How does a small protein hold a surface that mixes greasy side chains with charged ones and exposed backbone? Nonpolar groups need to be shielded from water, while any polar group that gets buried needs a partner. This is the problem posed by the Rap1a immunity protein domain-containing protein from Sphingomonadaceae, the target of a 94-residue minibinder.

The target sequence is MATVMPRPSFMFVPATLIAACLAAAPADAAMTVSTFLSRAQPLRDQGMMAVLDPDFQVLKAEADNAKHQLRAEDAQRRAAGKPPIACVPEGEKIGITDMLDGLAALPARDKRLPLKDGYARVLAKRFPCR

The starting binder is MSLEERIARLQNDPDFEELVRKEPEDRTEEPVEAFIRILRKYPDEIRELERLQREEGLPPDSPVLREAAEFLERIARYLFDDDFGGLASEREQQ

Modelled complex:
């Protein structure tokens, strides 16, 4: 009785899958290091005027999301006893310019990574664990 | 009004006090959004200041302009520098 009442699981498959694919825009799902760098370059050229560009807030949100994902991954690794992503001294800050330069210096294969993983590579290189 | 007087008005805009002085939990506006809102009051001044810095490769030739550029840069660093401290460090994760 309870297994059939609410709705069959098959009723949403065709339309829901298509809508889900369309709703998951490629840029949201997979902003890579290369895409981030490419979109950030015109903003770097604008100096302080960059903050008035509509793309500034988009890229700021992508960077913020990458940071949140990175801290969540770090917490998960710590809870699982896994090696840390990087060993960053307490109170250490990285400026936007230093991060962009670090991302730009990554090997070409790493520029296909999601932004979070690019951040991880920059931090691991700059602040290696002993 | 001279560029220097217009820049001084930007630097002394009282909305900067709200952005800098309030504790994070007391703020009613996201700090980056507040910064953008303030700069939108002075788009020509920001453009001219950036032009002078970029074309000369040095601080502006006026103390007023140089101090304003440094002020804005300090705020930008305060807002946009990322604190990754304590990431995976055993010392400080509290």
């Amino acid at each position: 009785m309870a297994t059939v009442m609410p709705r069959p699981s098959f009723m949403f498959v065709p339309a829901t899958l298509i809508a889900a694919c369309l709703a998951a825009a490629p840029a949201d799902a997979a902003m890579t290091v290369s895409t981030f760098l490419s979109r950030a370059q015109p903003l770097r050229d604008q100096g302080m005027m960059a903050v008035l560009d509509p793309d500034f807030q988009v890229l700021k949100a992508e960077a913020d999301n990458a940071k949140h994902q990175l801290r969540a991954e770090d917490a998960q690794r710590r809870a699982a006893g896994k090696p840390p992503i990087a060993c960053v001294p307490e109170g250490e800050k990285i400026g936007i310019t230093d991060m962009l330069d670090g991302l730009a210096a990554l090997p070409a294969r790493d520029k296909r990574l999601p932004l979070k993983d690019g951040y991880a590579r920059v931090l691991a290189k700059r602040f290696p664990c002993r | 009004m001279s560029l220097e007087e217009r820049i001084a008005r930007l630097q002394n805009d009282p909305d900067f006090e709200e952005l800098v002085r309030k504790e994070p939990e007391d703020r009613t506006e996201e700090p980056v959004e507040a910064f953008i809102r303030i700069l939108r009051k002075y788009p020509d001044e920001i453009r001219e200041l950036e032009r002078l810095q970029r074309e000369e490769g040095l601080p502006p030739d006026s103390p007023v302009l140089r101090e304003a550029a440094e002020f804005l840069e300090r705020i930008a660093r305060y807002l946009f520098d990322d604190d990754f401290g304590g990431l995976a460090s055993e010392r400080e994760q509290q």

All structures and binding changes here are computed, with nothing measured. Each variant is made from and compared with the reference, the best design so far. Edits are always in the binder.

Binder I46 rests on target M48 and M49. Binder F84 sits among target K67, L70, V88, I94, M99, Y119 and L123, its backbone hydrogen-bonded to E92. Do I46P and F84Q together make a better binder? No, a poorer one is predicted, and no reliable pose emerges. Proline may disturb its helix, and polar glutamine may suit the greasy pocket badly, but their effects cannot be separated.

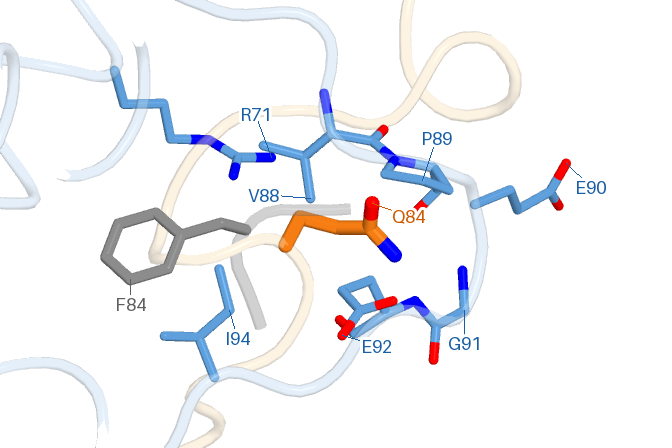
F84Q beside target V88, E92 and I94, with the old side chain gray, the new one orange and target residues blue, as in all close-ups. The close-ups each come from a single predicted structure, whose polar contacts are dashed; the text follows the consensus of the predictions, so the two can differ.

Binder A88 touches target P84 and makes a backbone hydrogen bond to D74. Does A88S weaken or strengthen the grip? Neither: the predicted grip is essentially unchanged. Serine only grazes target R78, P84, A86 and C87, which suggests that this spot accepts either small residue.

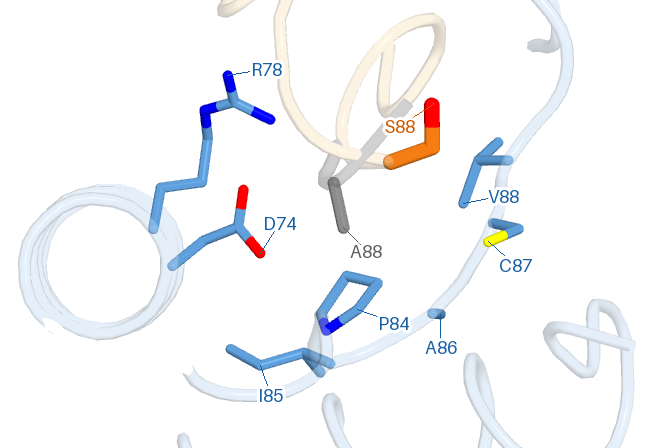
A88S with target D74, R78 and P84.

Binder D82 forms a salt bridge with target K67 and pairs its backbone with I94. Which way does binding move with D82P? Downward, in the prediction, with no trustworthy pose. Proline has neither a negative charge nor a backbone NH, and either absence could matter.

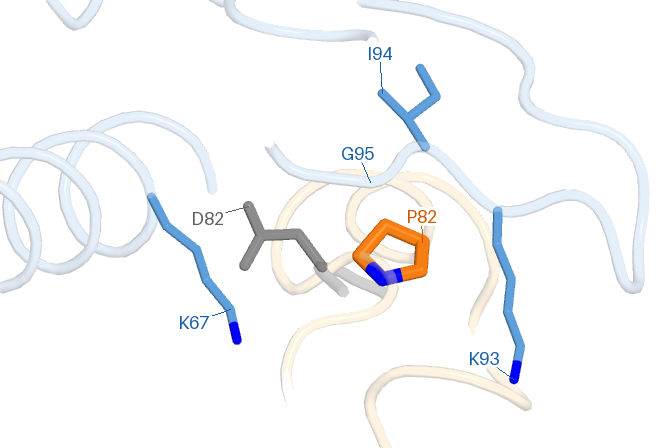
D82P with target K67 and I94.

Binder L72, in helix 5, just brushes target M48. Is the L72I version a better binder? No, it is predicted to be poorer, and its placement is uncertain. So faint a contact explains little, though isoleucine's branching near the backbone may fit the helix less well.

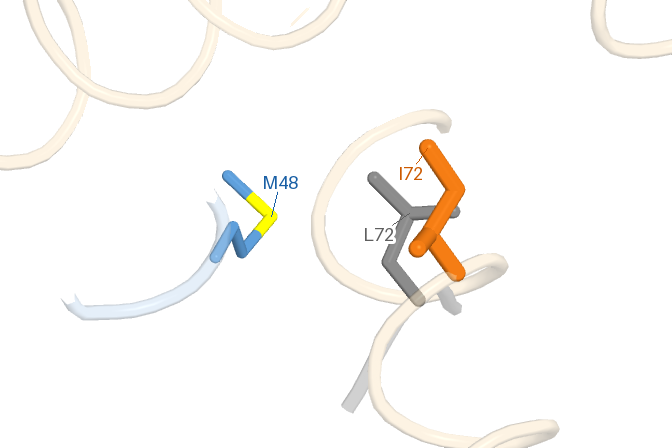
L72I with target M48.

Binder D83 lies against target K93 and hydrogen-bonds through its backbone to R71. Does D83S loosen or tighten the hold? Neither; the modelled hold is about the same. The pose shifts, with serine touching target K60 and making a backbone bond to K67. Binder D82 loses its salt bridge and backbone pairing, while binder E30 gains a salt bridge to target K60, so gains may offset losses.

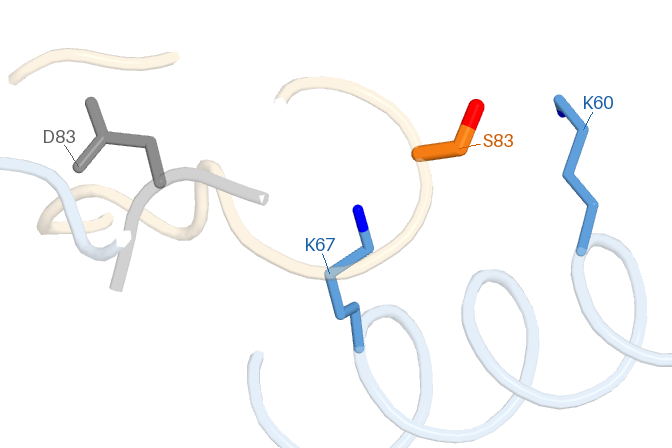
D83S with target K60 and K67, the old binder laid onto the new pose.

Binder D82 has its links to target K67 and I94, whereas binder R91 only skims target P89 and E90. Where does binding go with D82N and R91Y? Predicted binding falls, and no dependable pose is found. Both edits remove a charge, and this variant cannot tell which matters.

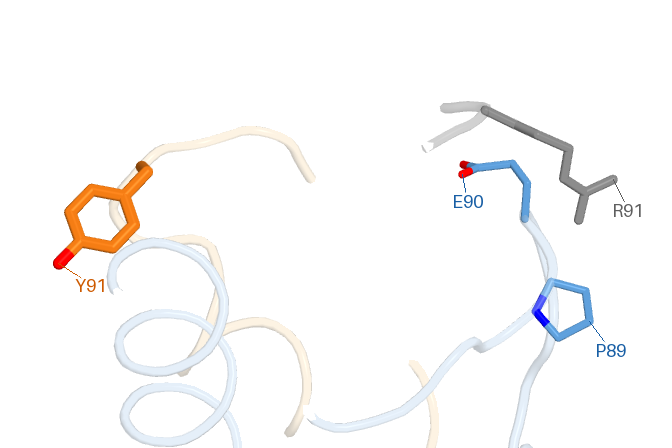
R91Y with target P89 and E90, the variant laid onto the earlier design's pose.

Binder F71, in helix 5, has no lasting contact with the target. Does F71L give a better binder? Yes, a far better one by prediction, and it becomes the reference. Leucine makes no lasting contact either, but binder L39 gains target M49 and L52, and binder L72 settles on M48. Binder I36 leaves target F56 and Q57, and the D82 salt bridge is lost. The smaller side chain may let the helices repack against the nonpolar patch.

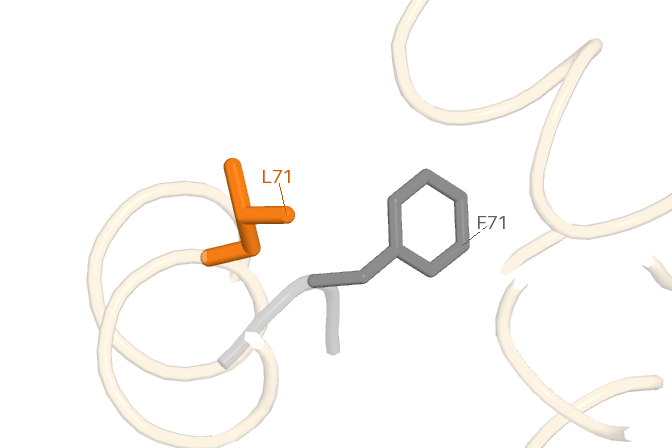
F71L, with no target residue close enough to draw.

Neither binder G57, in a loop, nor A76, in helix 5, steadily touches the target. Do G57K and A76F weaken or strengthen the grip? They greatly strengthen the predicted grip, and both join F71L in the reference. F76 packs against target M48, V51 and I96, and binder D82 regains its salt bridge to target K67. K57 makes no steady contact. A ring filling nonpolar space is a plausible explanation, although neither edit is tested alone.

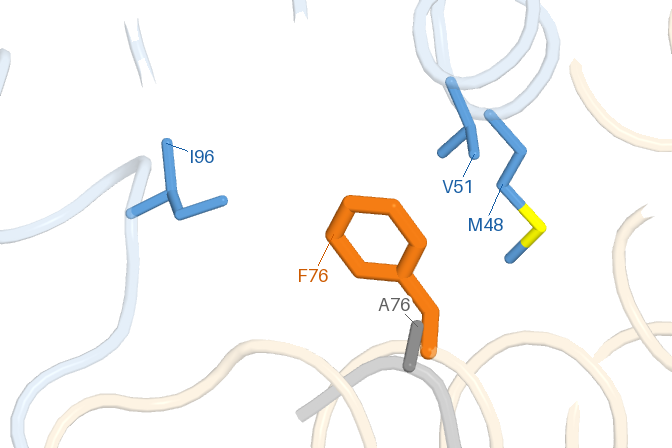
A76F with target M48, V51 and I96.

Binder D82 now pairs with target K67 and I94, but also lies near the like charge of target D64. Which direction does binding take with D82N alone? The computed direction is downward. The pose shifts and asparagine merely grazes target K93, while binder F76 loses target I96. Aspartate's attraction to K67 probably outweighs any repulsion from D64, consistent with the earlier replacements here.

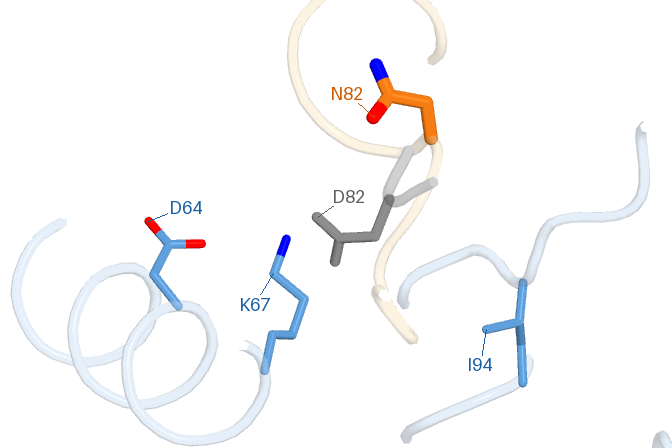
D82N with target D64, K67 and I94.

Binder L79, in helix 5, makes no steady target contact. Is the L79T variant a better binder? No, it is expected to be far poorer. Threonine also stays clear of the target, yet binder F76 loses target I96 and binder F84 loses its backbone bond to target E92, despite some new packing elsewhere. A smaller, polar residue that favors helices less may undermine the support for these contacts.

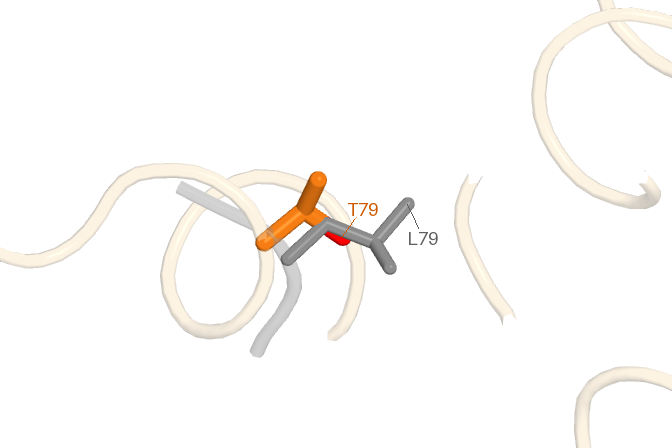
L79T, with no target residue within drawing range.

Binder L79 stands back from the interface, while D83 meets target R71 and K93. What do L79T and D83P together do to the grip? They weaken it greatly in the model. The pose shifts, T79 still has no steady contact, and P83 scarcely reaches target K67. Since L79T alone produces a large drop, proline's share is unclear.

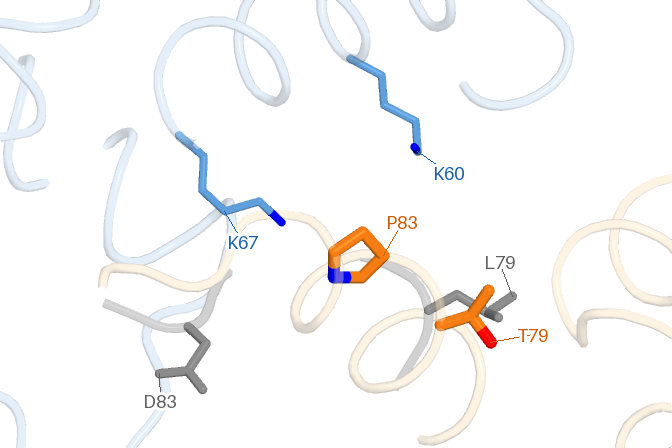
D83P and L79T with target K60 and K67, the old binder laid onto the new pose.

Binder I36 leans on target L52, and binder D82 engages target K67 and I94. Which way do I36V and D82N move binding? Down, according to the prediction. In a shifted pose, V36 only brushes target V51 and L52, and N82 brushes K93. The outcome resembles D82N alone, so the lost charge could account for it without help from the shorter valine.

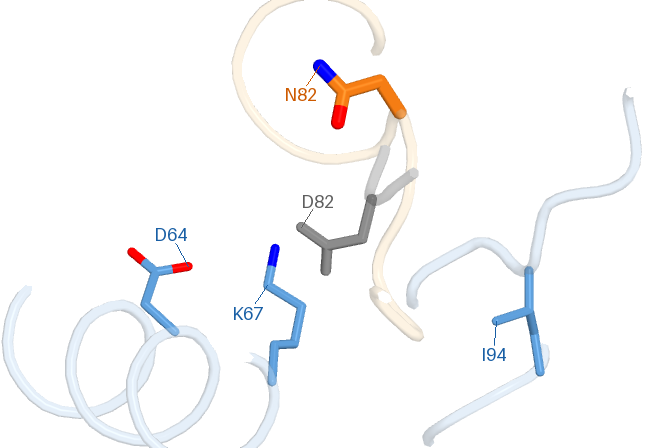
D82N with target D64, K67 and I94.

Binder D83 touches target K93 and bonds through its backbone to R71. Does D83Q make a better binder? No, the two are predicted to be on par. Glutamine keeps both interactions, although binder G85 loses its own bond to target R71. Together with D83S, this suggests that position 83 does not need a negative charge.

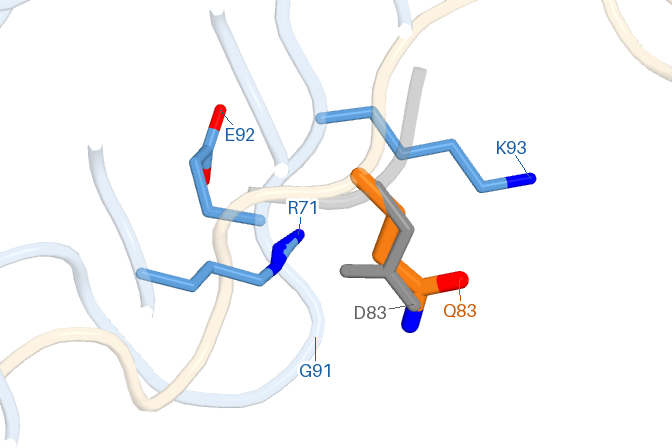
D83Q with target R71 and K93.

Binder F80, in helix 5, lies against target V51, F56 and K60. Does F80L strengthen or weaken the hold? It weakens the predicted hold. Leucine keeps target F56 and reaches I96 but gives up V51 and K60, and binder F76 loses I96. The broad aromatic ring probably covers this surface better than leucine can.

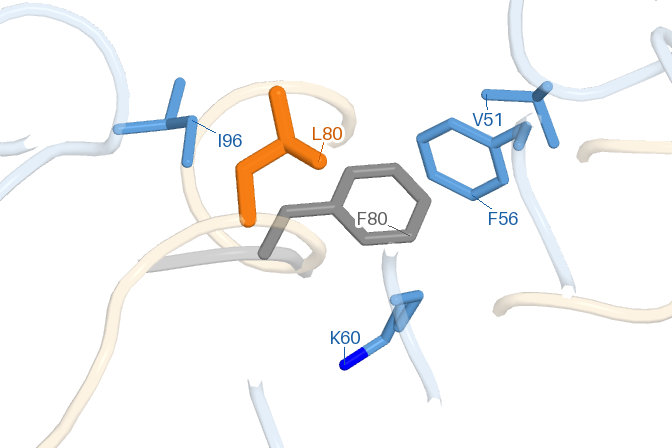
F80L with target V51, F56, K60 and I96.

Binder F80 covers that same patch, and D83 meets target R71 and K93. Where does binding head with F80L plus D83P? Steeply downward, as modelled. L80 again contacts target F56 and I96, P83 hardly touches K93, and binder F84 loses target E92 and I94. The drop exceeds that of F80L alone, suggesting that proline adds harm by distorting the loop.

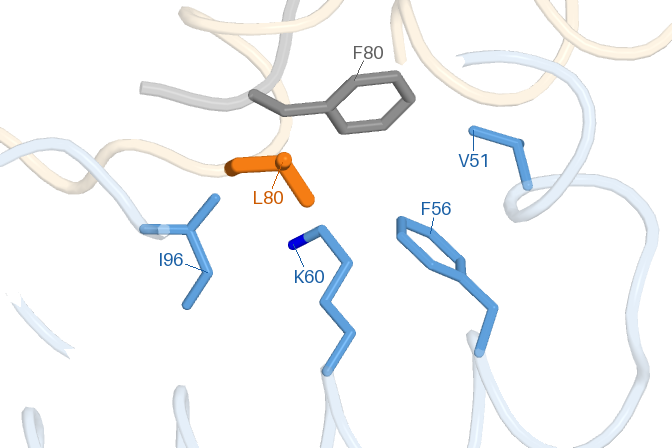
F80L with target V51, F56, K60 and I96.

Binder L10, in helix 1, and E67, in helix 5, have no sustained target contacts. Do L10M and E67S yield a better binder? No, the prediction is a far poorer one. M10 reaches target M48 and S67 makes no steady contact, while binder L39 loses target M49, V51 and L52. The helices may have rearranged, but neither edit can be singled out.

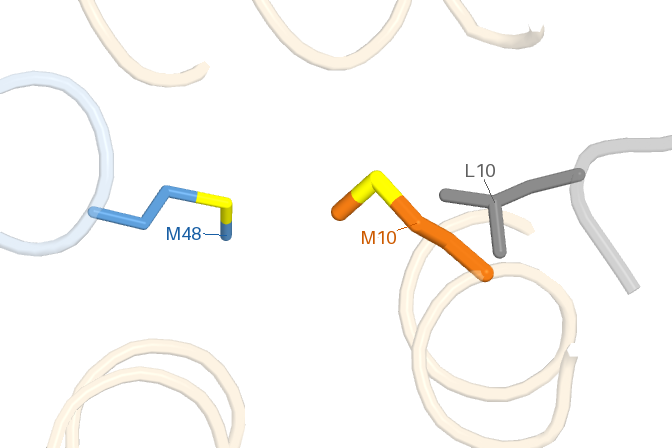
L10M with target M48.

In the reference, binder D83 still contacts target R71 and K93. Does D83P by itself weaken or strengthen the grip? The computed grip is much weaker. The pose shifts, proline only skims target I94, and binder F76 comes off target I96. Because serine and glutamine are tolerated here, proline's constrained backbone is a likelier cause than the missing charge.

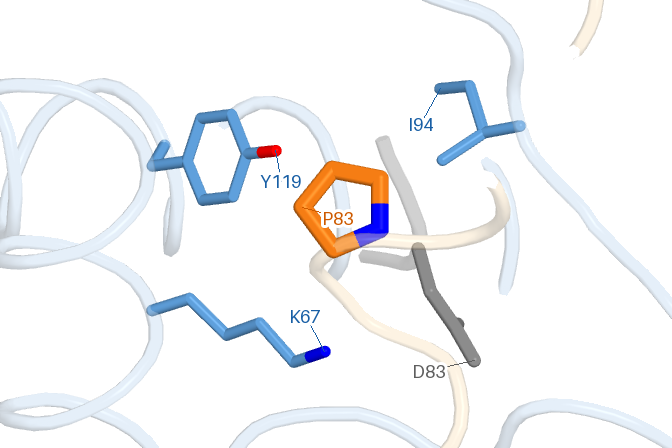
D83P with target K67, I94 and Y119, the old binder laid onto the new pose.

Binder R66, in helix 5, has no steady target contact, while loop residue D81 rests on target K93 and I94. Which direction does binding move with R66Q and D81N? Downward, by prediction. Q66 stays clear of the target and N81 instead touches G95, while binder L39 loses target M48 and binder F76 loses I96. Removing a negative charge beside K93 may contribute, though the edits are not separated.

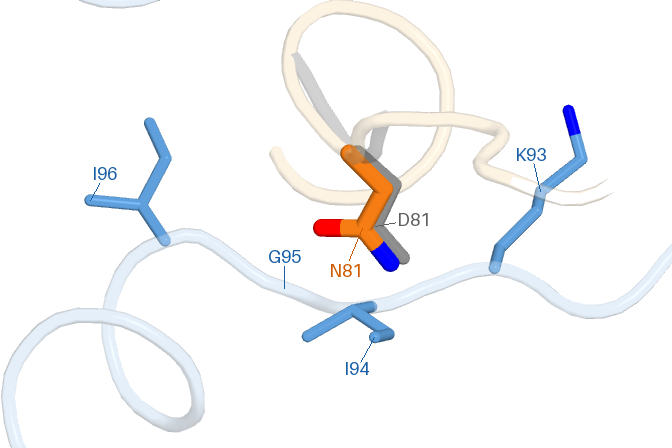
D81N with target K93, I94, G95 and I96.

The best design overall carries G57K, F71L and A76F. It is predicted to bind far better than the start, with a confidently modelled interface.

Its sequence is MSLEERIARLQNDPDFEELVRKEPEDRTEEPVEAFIRILRKYPDEIRELERLQREEKLPPDSPVLREAAELLERIFRYLFDDDFGGLASEREQQ

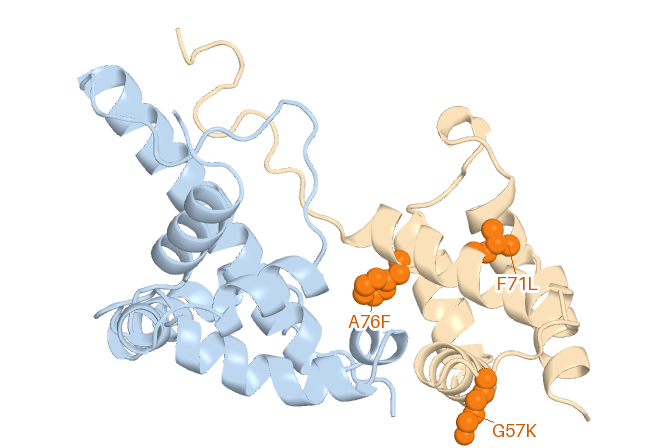
The final complex, with the target pale blue, the binder pale orange and the side chains that differ from the start as orange spheres.

The predictions favor broad nonpolar cover over target M48, M49, V51, L52, F56 and I96. Binder L39, L72, F76 and F80 supply much of it, with leucine preferred to isoleucine at 72 and phenylalanine to leucine at 80. F76 is supported only in combination with K57. Behind this face, leucine is favored at both 71 and 79, although neither steadily touches the target.

In the binder's loop, the predictions favor aspartate at 82, facing target K67, and a backbone able to hydrogen-bond with target R71, E92 and I94. Binder F84 fills the pocket lined by target I94, M99, Y119 and L123, though it is never changed alone. Position 83 tolerates aspartate, serine or glutamine, and 88 takes alanine or serine. The changes to avoid are proline at 82 or 83, asparagine at 82, threonine at 79, and shrinking the ring at 80 to leucine.